Biochemist: The target is methionine--tRNA ligase from the TACK group, possibly a single domain of it: MSNITYDDFAKLDLRVAKIIETEPIPGKSRIIKGTIDLGDDKRDVIIGGAQYYQPEDLVGKTVIVIANLEPKKMAGVESNAMLLAADVDDKPFWLTVNEDVPLGSPIK

The starting nanobody is: QLQLVESGGGLVQAGGSMRLSCAASGSIRFATMGWHRQAPGKQRELVAAIDVAGTEYDDSVKGRFTISRDNTKNTVYLQMNSLKVEDTAVYYCARERFLYFEFIYYWGQGTQVTVSS

In silico complex, binder last:
């Protein structure tokens, strides 16, 4: 794996967000529709790993997202952000912050 | 990369029992694992799946087949009881992942199960 430059990293629009709502996707047990709050913007996202968590484990949780992905439509849901997680044997462990910070705060 | 190796297939009389095993080369603790089968001239179809939330079965095998796993041995099992001729197929172990908005399946080589009348 080759190194990247800081300019490459700086292309990523990484933000603090909050999951404010989740909704089941009909016929899907391993993905769920989420709504994230970025402070000045709210977006739909597809959240993987729904089999590992209950809605109360997700709603209200502060997460880190990449906010400048190209839109992707899947299962009738359009997603243009992605939650970041540690991937431990297929289970996502969502990245967060250690104290409350304003939603939409950039990640460096 | 995770490798999956099935064993335990073969010939069995209708009404008999057989146990398939799938040894994984790494941890399956959090994995979604499954058994699929492909009969001649048919599409590969889900038979049973197991994840952290529980198990799922195709209607045609409910009450007869049981999926289980041993995380300490990184092994998934399919116990098949009351076998019928229509259960004849190649059985594949699978690991399902959801990455980058896609479901991706990693397959074993398959093991033949033949049920004779």
């Amino acid at each position: 794996m080759s190194n990247i430059t800081y300019d490459d990293f700086a292309k990523l629009d990484l933000r603090v967000a909050k999951i404010i709502e989740t909704e089941p996707i009909p016929g899907k047990s391993r993905i769920i529709k989420g709504t994230i709050d970025l402070g000045d913007d709210k977006r739909d996202v597809i959240i993987g790993g729904a089999q590992y968590y209950q809605p109360e484990d997700l709603v209200g949780k502060t997460v880190i997202v990449i906010a400048n992905l190209e839109p992707k439509k899947m299962a009738g849901v359009e997603s243009n952000a992605m939650l970041l997680a540690a991937d431990v044997d297929d289970k996502p462990f969502w990245l967060t912050v250690n104290e409350d910070v304003p939603l939409g705060s950039p990640i460096k | 990369q995770l490798q999956l190796v099935e064993s335990g297939g073969g010939l069995v009389q209708a009404g008999g029992s057989m146990r398939l095993s799938c040894a994984a080369s790494g941890s399956i603790r959090f994995a979604t694992m499954g058994w699929h089968r492909q009969a001649p001239g048919k599409q590969r179809e889900l038979v049973a799946a197991i994840d952290v939330a529980g198990t799922e079965y195709d209607d045609s095998v409910k009450g007869r087949f049981t999926i289980s796993r041993d995380n300490t041995k990184n092994t998934v099992y399919l116990q098949m009881n009351s076998l019928k001729v229509e259960d004849t197929a190649v059985y594949y172990c699978a690991r399902e992942r959801f990455l980058y908005f896609e479901f991706i399946y990693y397959w074993g080589q398959g093991t033949q199960v033949t049920v004779s009348s």

How does it sit?

Structural biologist: All structures and effects here come from computed predictions, not measurements. Numbering runs sequentially along each chain, with no antibody scheme. In the binder's CDR3, Phe98, Phe101 and Phe103 cover a largely hydrophobic patch around target Ile31, Ile46 and Met74. Binder Arg95 and Arg97 meet target Asp90, while binder Asp51 and Glu96 pair with target Arg30. Phe30 in CDR1 and Val52 in CDR2 rest against the target's helical Tyr52.

Biochemist: What does mutating binder arginine 97 to tyrosine do?

Structural biologist: It is expected to hurt badly. Arg97 forms salt bridges with target Asp87 and Asp90, which a neutral ring cannot replace. The candidate has no reliable modelled pose, so that explanation is an inference from the original contacts.

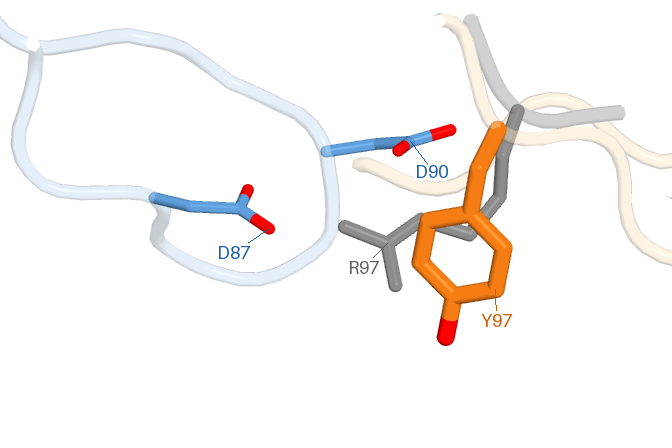
Arginine 97 to tyrosine beside target Asp87 and Asp90, with the old side chain gray, the new one orange and target residues blue. These views use one predicted model apiece and draw its polar contacts as dashes; the description keeps to bonds found in a majority of the models.

Biochemist: How about valine 52 to proline with phenylalanine 101 to proline?

Structural biologist: That is a predicted loss. Val52 lies against target Gln51 and Tyr52, and Phe101 against target Ile46, Lys72, Ser79 and Met82. Prolines may sacrifice packing and distort the loops, though neither mutation can be blamed separately.

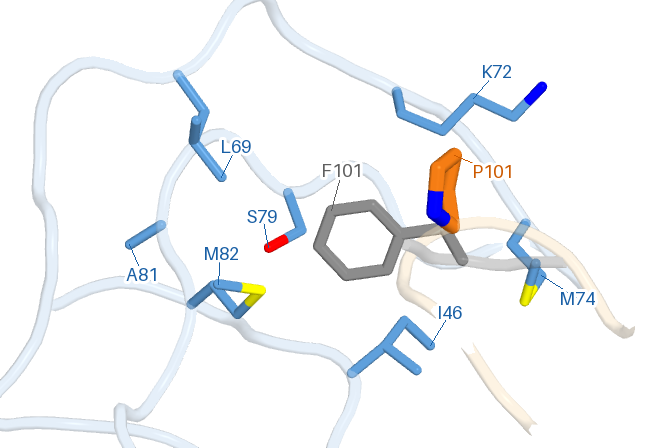
Phenylalanine 101 to proline, with target residues including Ile46, Lys72, Ser79 and Met82.

Biochemist: And phenylalanine 30 to arginine with arginine 97 to glutamine?

Structural biologist: The pair is predicted to destabilize the complex greatly. Phe30 nestles among target Tyr52, Val88, Asp89 and Lys91. A flexible, charged arginine probably fills that space poorly, while glutamine lacks the charge for Arg97's salt bridges.

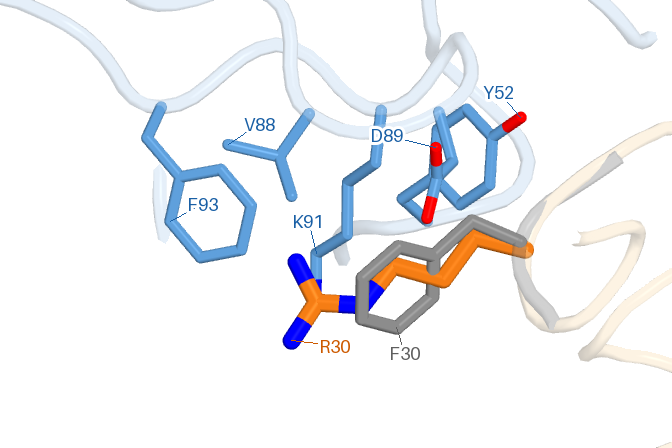
Phenylalanine 30 to arginine, laid onto the earlier pose near target Tyr52, Val88, Asp89 and Lys91.

Biochemist: What about alanine 53 to histidine?

Structural biologist: A large predicted loss follows. This CDR2 alanine only grazes target Gln51. There may be no room for a ring, but the contacts alone don't explain the result.

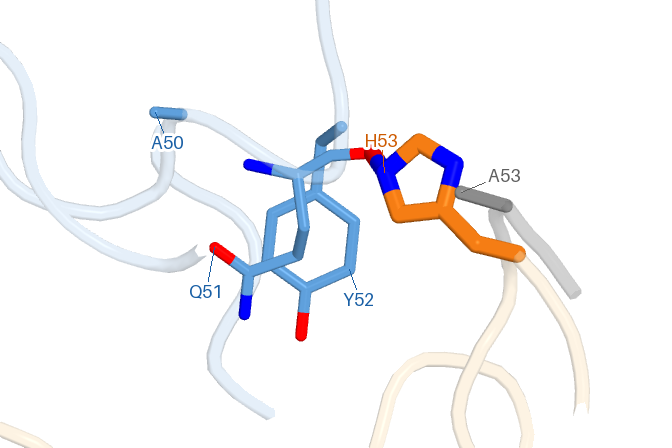
Alanine 53 to histidine beside target Ala50, Gln51 and Tyr52.

Biochemist: Leucine 99 to tyrosine, together with glutamate 102 to glutamine?

Structural biologist: This CDR3 pair is predicted to be deleterious. Leu99 has no persistent target contact, whereas Glu102 forms a salt bridge with target Lys72. Losing that charge is a plausible cause, although the tyrosine could also disturb the loop.

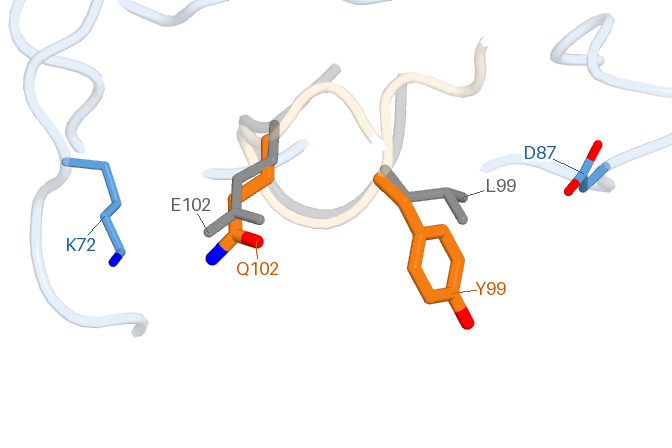
Glutamate 102 to glutamine and leucine 99 to tyrosine, with target Lys72 and Asp87.

Biochemist: What happens with phenylalanine 30 to tyrosine and threonine 32 to valine?

Structural biologist: They are expected to help, and this becomes the best design so far. Tyr30 keeps the backbone hydrogen bond to target Tyr52 and the packing against Tyr52, Asp89 and Lys91, though not Val88. Val32 gives up threonine's hydrogen bond to target Gln51 but still leans on target Arg30. Elsewhere, binder Tyr100 gains contact with target Met82. Valine may suit the hydrocarbon stretch of the arginine, but the credit belongs to the pair.

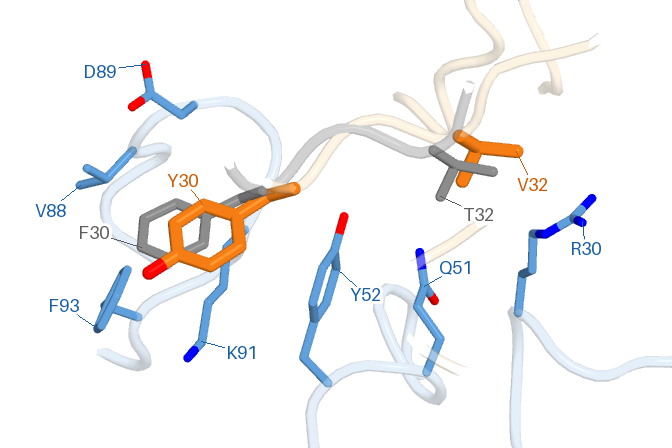
Phenylalanine 30 to tyrosine and threonine 32 to valine, near target Arg30, Gln51, Tyr52, Asp89 and Lys91.

Biochemist: From there, alanine 31 to valine?

Structural biologist: It is predicted to be strongly deleterious. Ala31, in CDR1, just brushes target Asp90. A branched, nonpolar group may crowd that carboxylate without offering a polar partner.

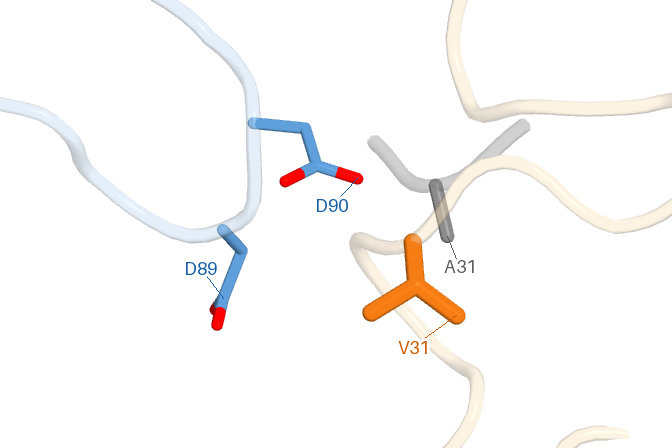
Alanine 31 to valine beside target Asp89 and Asp90.

Biochemist: And valine 32 to aspartate with aspartate 51 to serine?

Structural biologist: The predicted loss is large. Val32 touches target Arg30, and Asp51 forms a salt bridge with it while contacting target Gln51. Moving the negative charge from CDR2 to CDR1 apparently fails to reproduce that arrangement.

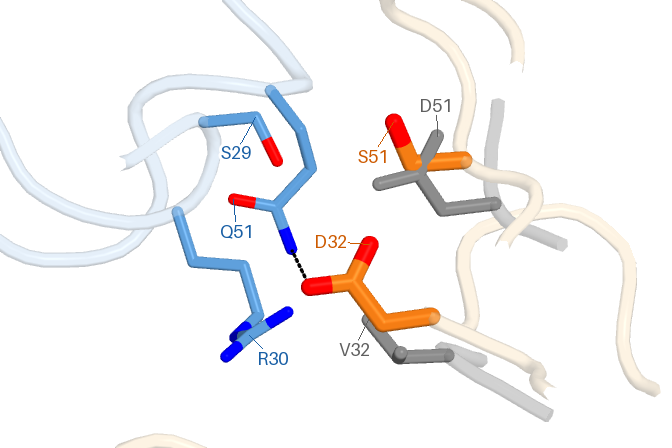
Valine 32 to aspartate and aspartate 51 to serine, with target Ser29, Arg30 and Gln51.

Biochemist: How does alanine 31 to lysine fare with valine 32 to tryptophan?

Structural biologist: That candidate is expected to hurt considerably. Compact residues beside target Asp90 and Arg30 both become much bulkier. Lysine could in principle pair with the aspartate, but crowding at either position may outweigh that.

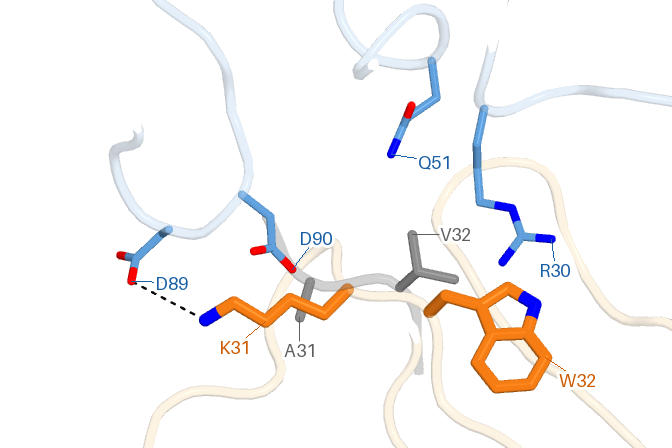
Alanine 31 to lysine and valine 32 to tryptophan, with target Arg30, Gln51, Asp89 and Asp90.

Biochemist: What about alanine 31 to serine?

Structural biologist: This is a predicted gain, and it joins the best design so far. Where alanine scarcely reaches target Asp90, serine makes a hydrogen bond to it. The hydroxyl seems to give the carboxylate a partner while adding little bulk, which valine cannot do.

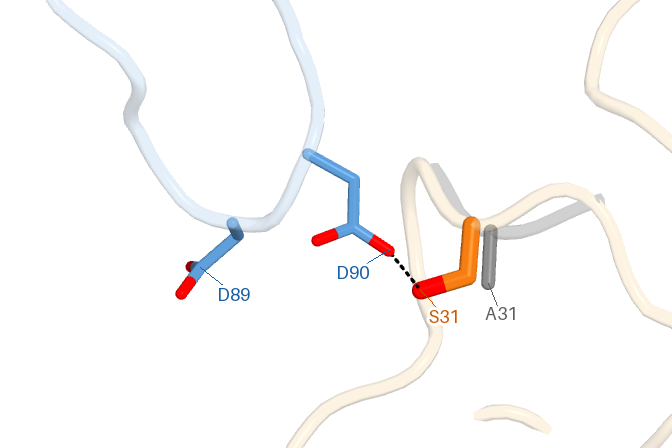
Alanine 31 to serine beside target Asp89 and Asp90.

Biochemist: Valine 52 to asparagine, plus phenylalanine 98 to tyrosine?

Structural biologist: Together they are predicted to destabilize the complex severely. Val52 contacts target Gln51 and Tyr52, and Phe98 sits on the target's strands at Ile31, Ile46, Gly48 and Met74. Both mutations add polar groups where nonpolar packing is probably preferred.

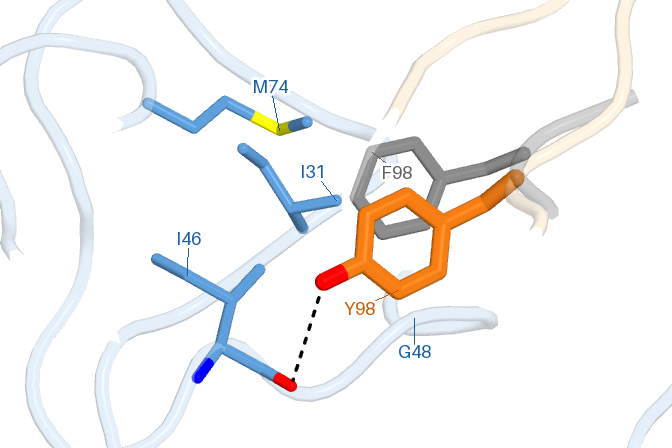
Phenylalanine 98 to tyrosine among target Ile31, Ile46, Gly48 and Met74.

Biochemist: And arginine 97 to asparagine?

Structural biologist: It brings a large predicted loss. Short, neutral asparagine cannot keep the salt bridges to target Asp87 and Asp90. Along with the tyrosine and glutamine candidates, this suggests that the position needs positive charge and perhaps reach.

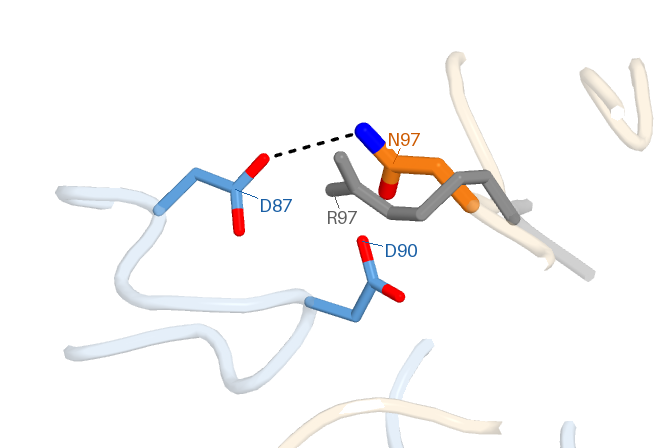
Arginine 97 to asparagine beside target Asp87 and Asp90.

Biochemist: What comes of valine 32 to threonine with glutamate 96 to methionine?

Structural biologist: They are expected to hurt a great deal. Threonine restores the starting residue beside target Arg30, while methionine removes Glu96's salt bridge to that arginine. The lost charge is the likelier cause, but it isn't isolated.

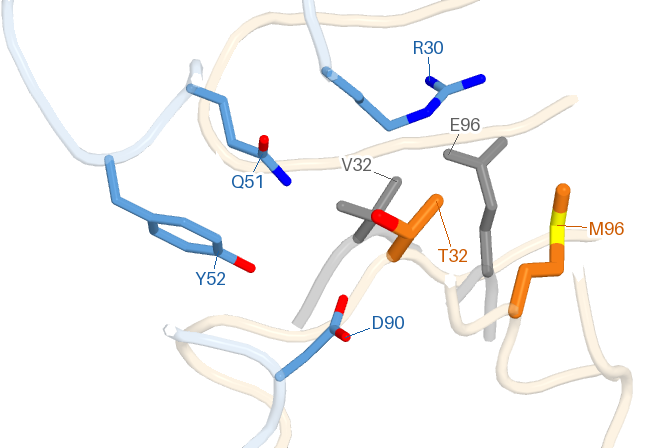
Valine 32 to threonine and glutamate 96 to methionine, with target Arg30, Gln51, Tyr52 and Asp90.

Biochemist: How about glutamate 102 to tyrosine?

Structural biologist: That mutation is predicted to be highly deleterious. In the best design so far, Glu102 makes only glancing contact with target Lys72, so contacts don't explain so large an effect. Longer-range attraction to the lysine may matter, which would also fit the earlier candidate with glutamine here.

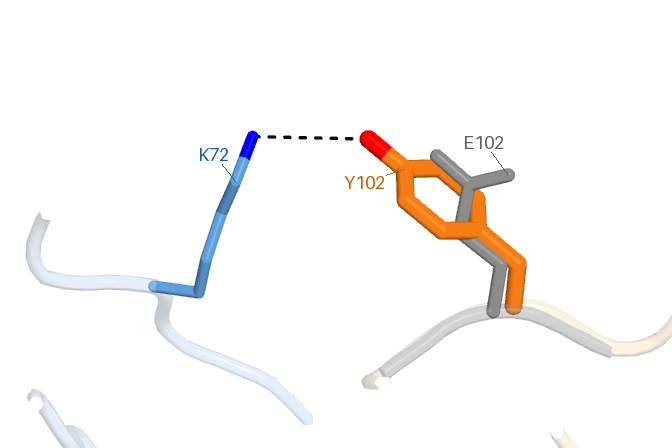
Glutamate 102 to tyrosine beside target Lys72.

Biochemist: And phenylalanine 98 to tyrosine on its own?

Structural biologist: Alone, it gives a large predicted loss. The only addition is a hydroxyl, on a ring lying against target Ile31, Ile46, Gly48 and Met74. That nonpolar surface probably offers it neither room nor a good hydrogen-bond partner.

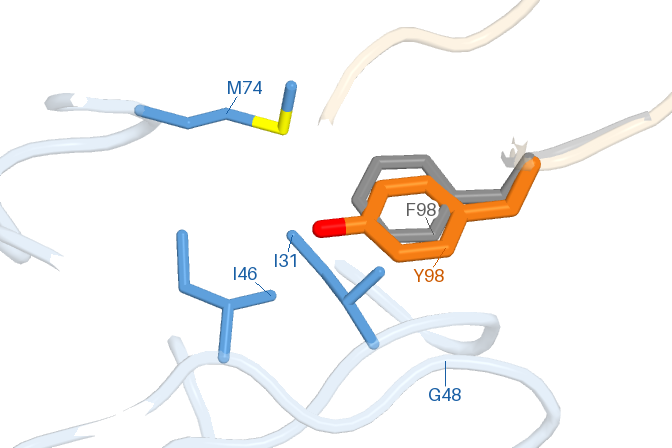
Phenylalanine 98 to tyrosine, with target Ile31, Ile46, Gly48 and Met74.

Biochemist: What about serine 27 to asparagine with tyrosine 30 to phenylalanine?

Structural biologist: The pair is predicted to stabilize the complex, making this the best design so far. In CDR1, Asn27 settles against target Asp89, which serine hardly reaches. Phe30 retains the backbone hydrogen bond to target Tyr52 and the packing against Tyr52, Asp89 and Lys91. The tyrosine hydroxyl therefore looks dispensable, and asparagine's extra length may contribute, though the effects aren't separated.

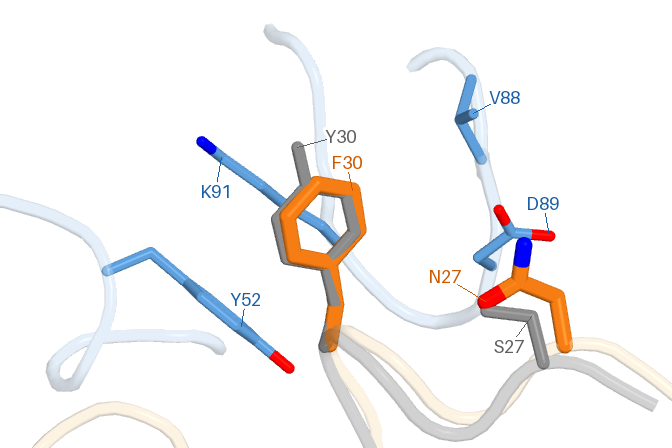
Tyrosine 30 to phenylalanine and serine 27 to asparagine, with target Tyr52, Val88, Asp89 and Lys91.

Biochemist: And phenylalanine 30 to arginine with tyrosine 100 to asparagine?

Structural biologist: They are expected to hurt severely. The binder loses the ring that lies against target Tyr52 and the one covering target Met82. Lost aromatic packing at either site could be responsible.

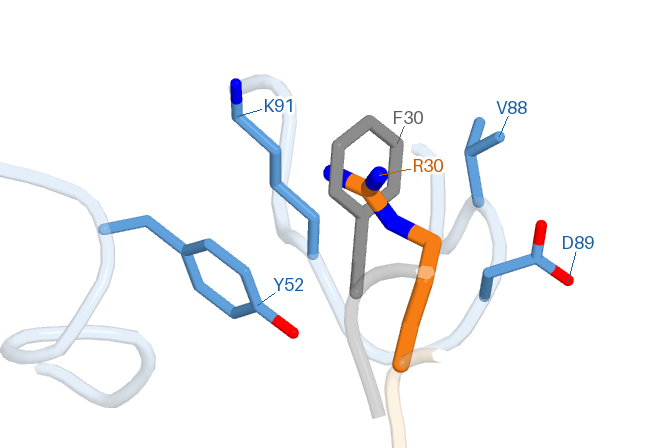
Phenylalanine 30 to arginine near target Tyr52, Val88, Asp89 and Lys91.

Biochemist: Which design ranks highest overall?

Structural biologist: The one carrying serine 27 to asparagine, alanine 31 to serine and threonine 32 to valine, with Phe30 as at the start: QLQLVESGGGLVQAGGSMRLSCAASGNIRFSVMGWHRQAPGKQRELVAAIDVAGTEYDDSVKGRFTISRDNTKNTVYLQMNSLKVEDTAVYYCARERFLYFEFIYYWGQGTQVTVSS

It shows a large predicted gain over the starting design, and its interface is modelled with confidence. That interface also includes salt bridges from binder Arg29 to target Asp89, binder Glu56 to target Arg30, and binder Glu102 to target Lys72.

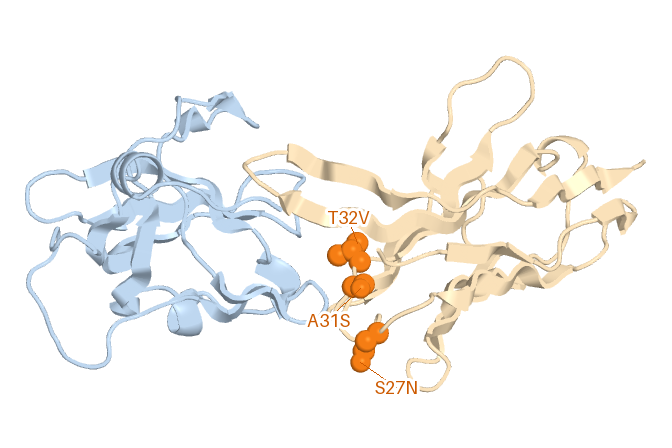
The whole final complex, with the target pale blue, the binder pale orange and side chains that differ from the start as orange spheres.

Biochemist: So what does this target want from a binder?

Structural biologist: The predictions favor aromatic packing alongside matched charges. In CDR3, that means phenylalanine at 98 on the target's hydrophobic strands, accompanied by rings at 100, 101 and 103. Binder Arg97, with Arg95 nearby, complements the acidic stretch around target Asp90. Acidic binder residues at 51, 56 and 96 surround target Arg30, and glutamate at 102 faces target Lys72. In CDR1, the favored set is asparagine at 27, an aromatic ring at 30, a small hydrogen-bond donor at 31 and compact valine at 32. In CDR2, valine at 52 and alanine at 53 suit the target's helix.

The predictions argue most directly against neutral replacements at binder position 97, a hydroxyl on the ring at 98, tyrosine at 102, and bulky groups at 31 or 53. On evidence from paired mutations only, they also disfavor arginine at 30 and prolines at 52 and 101.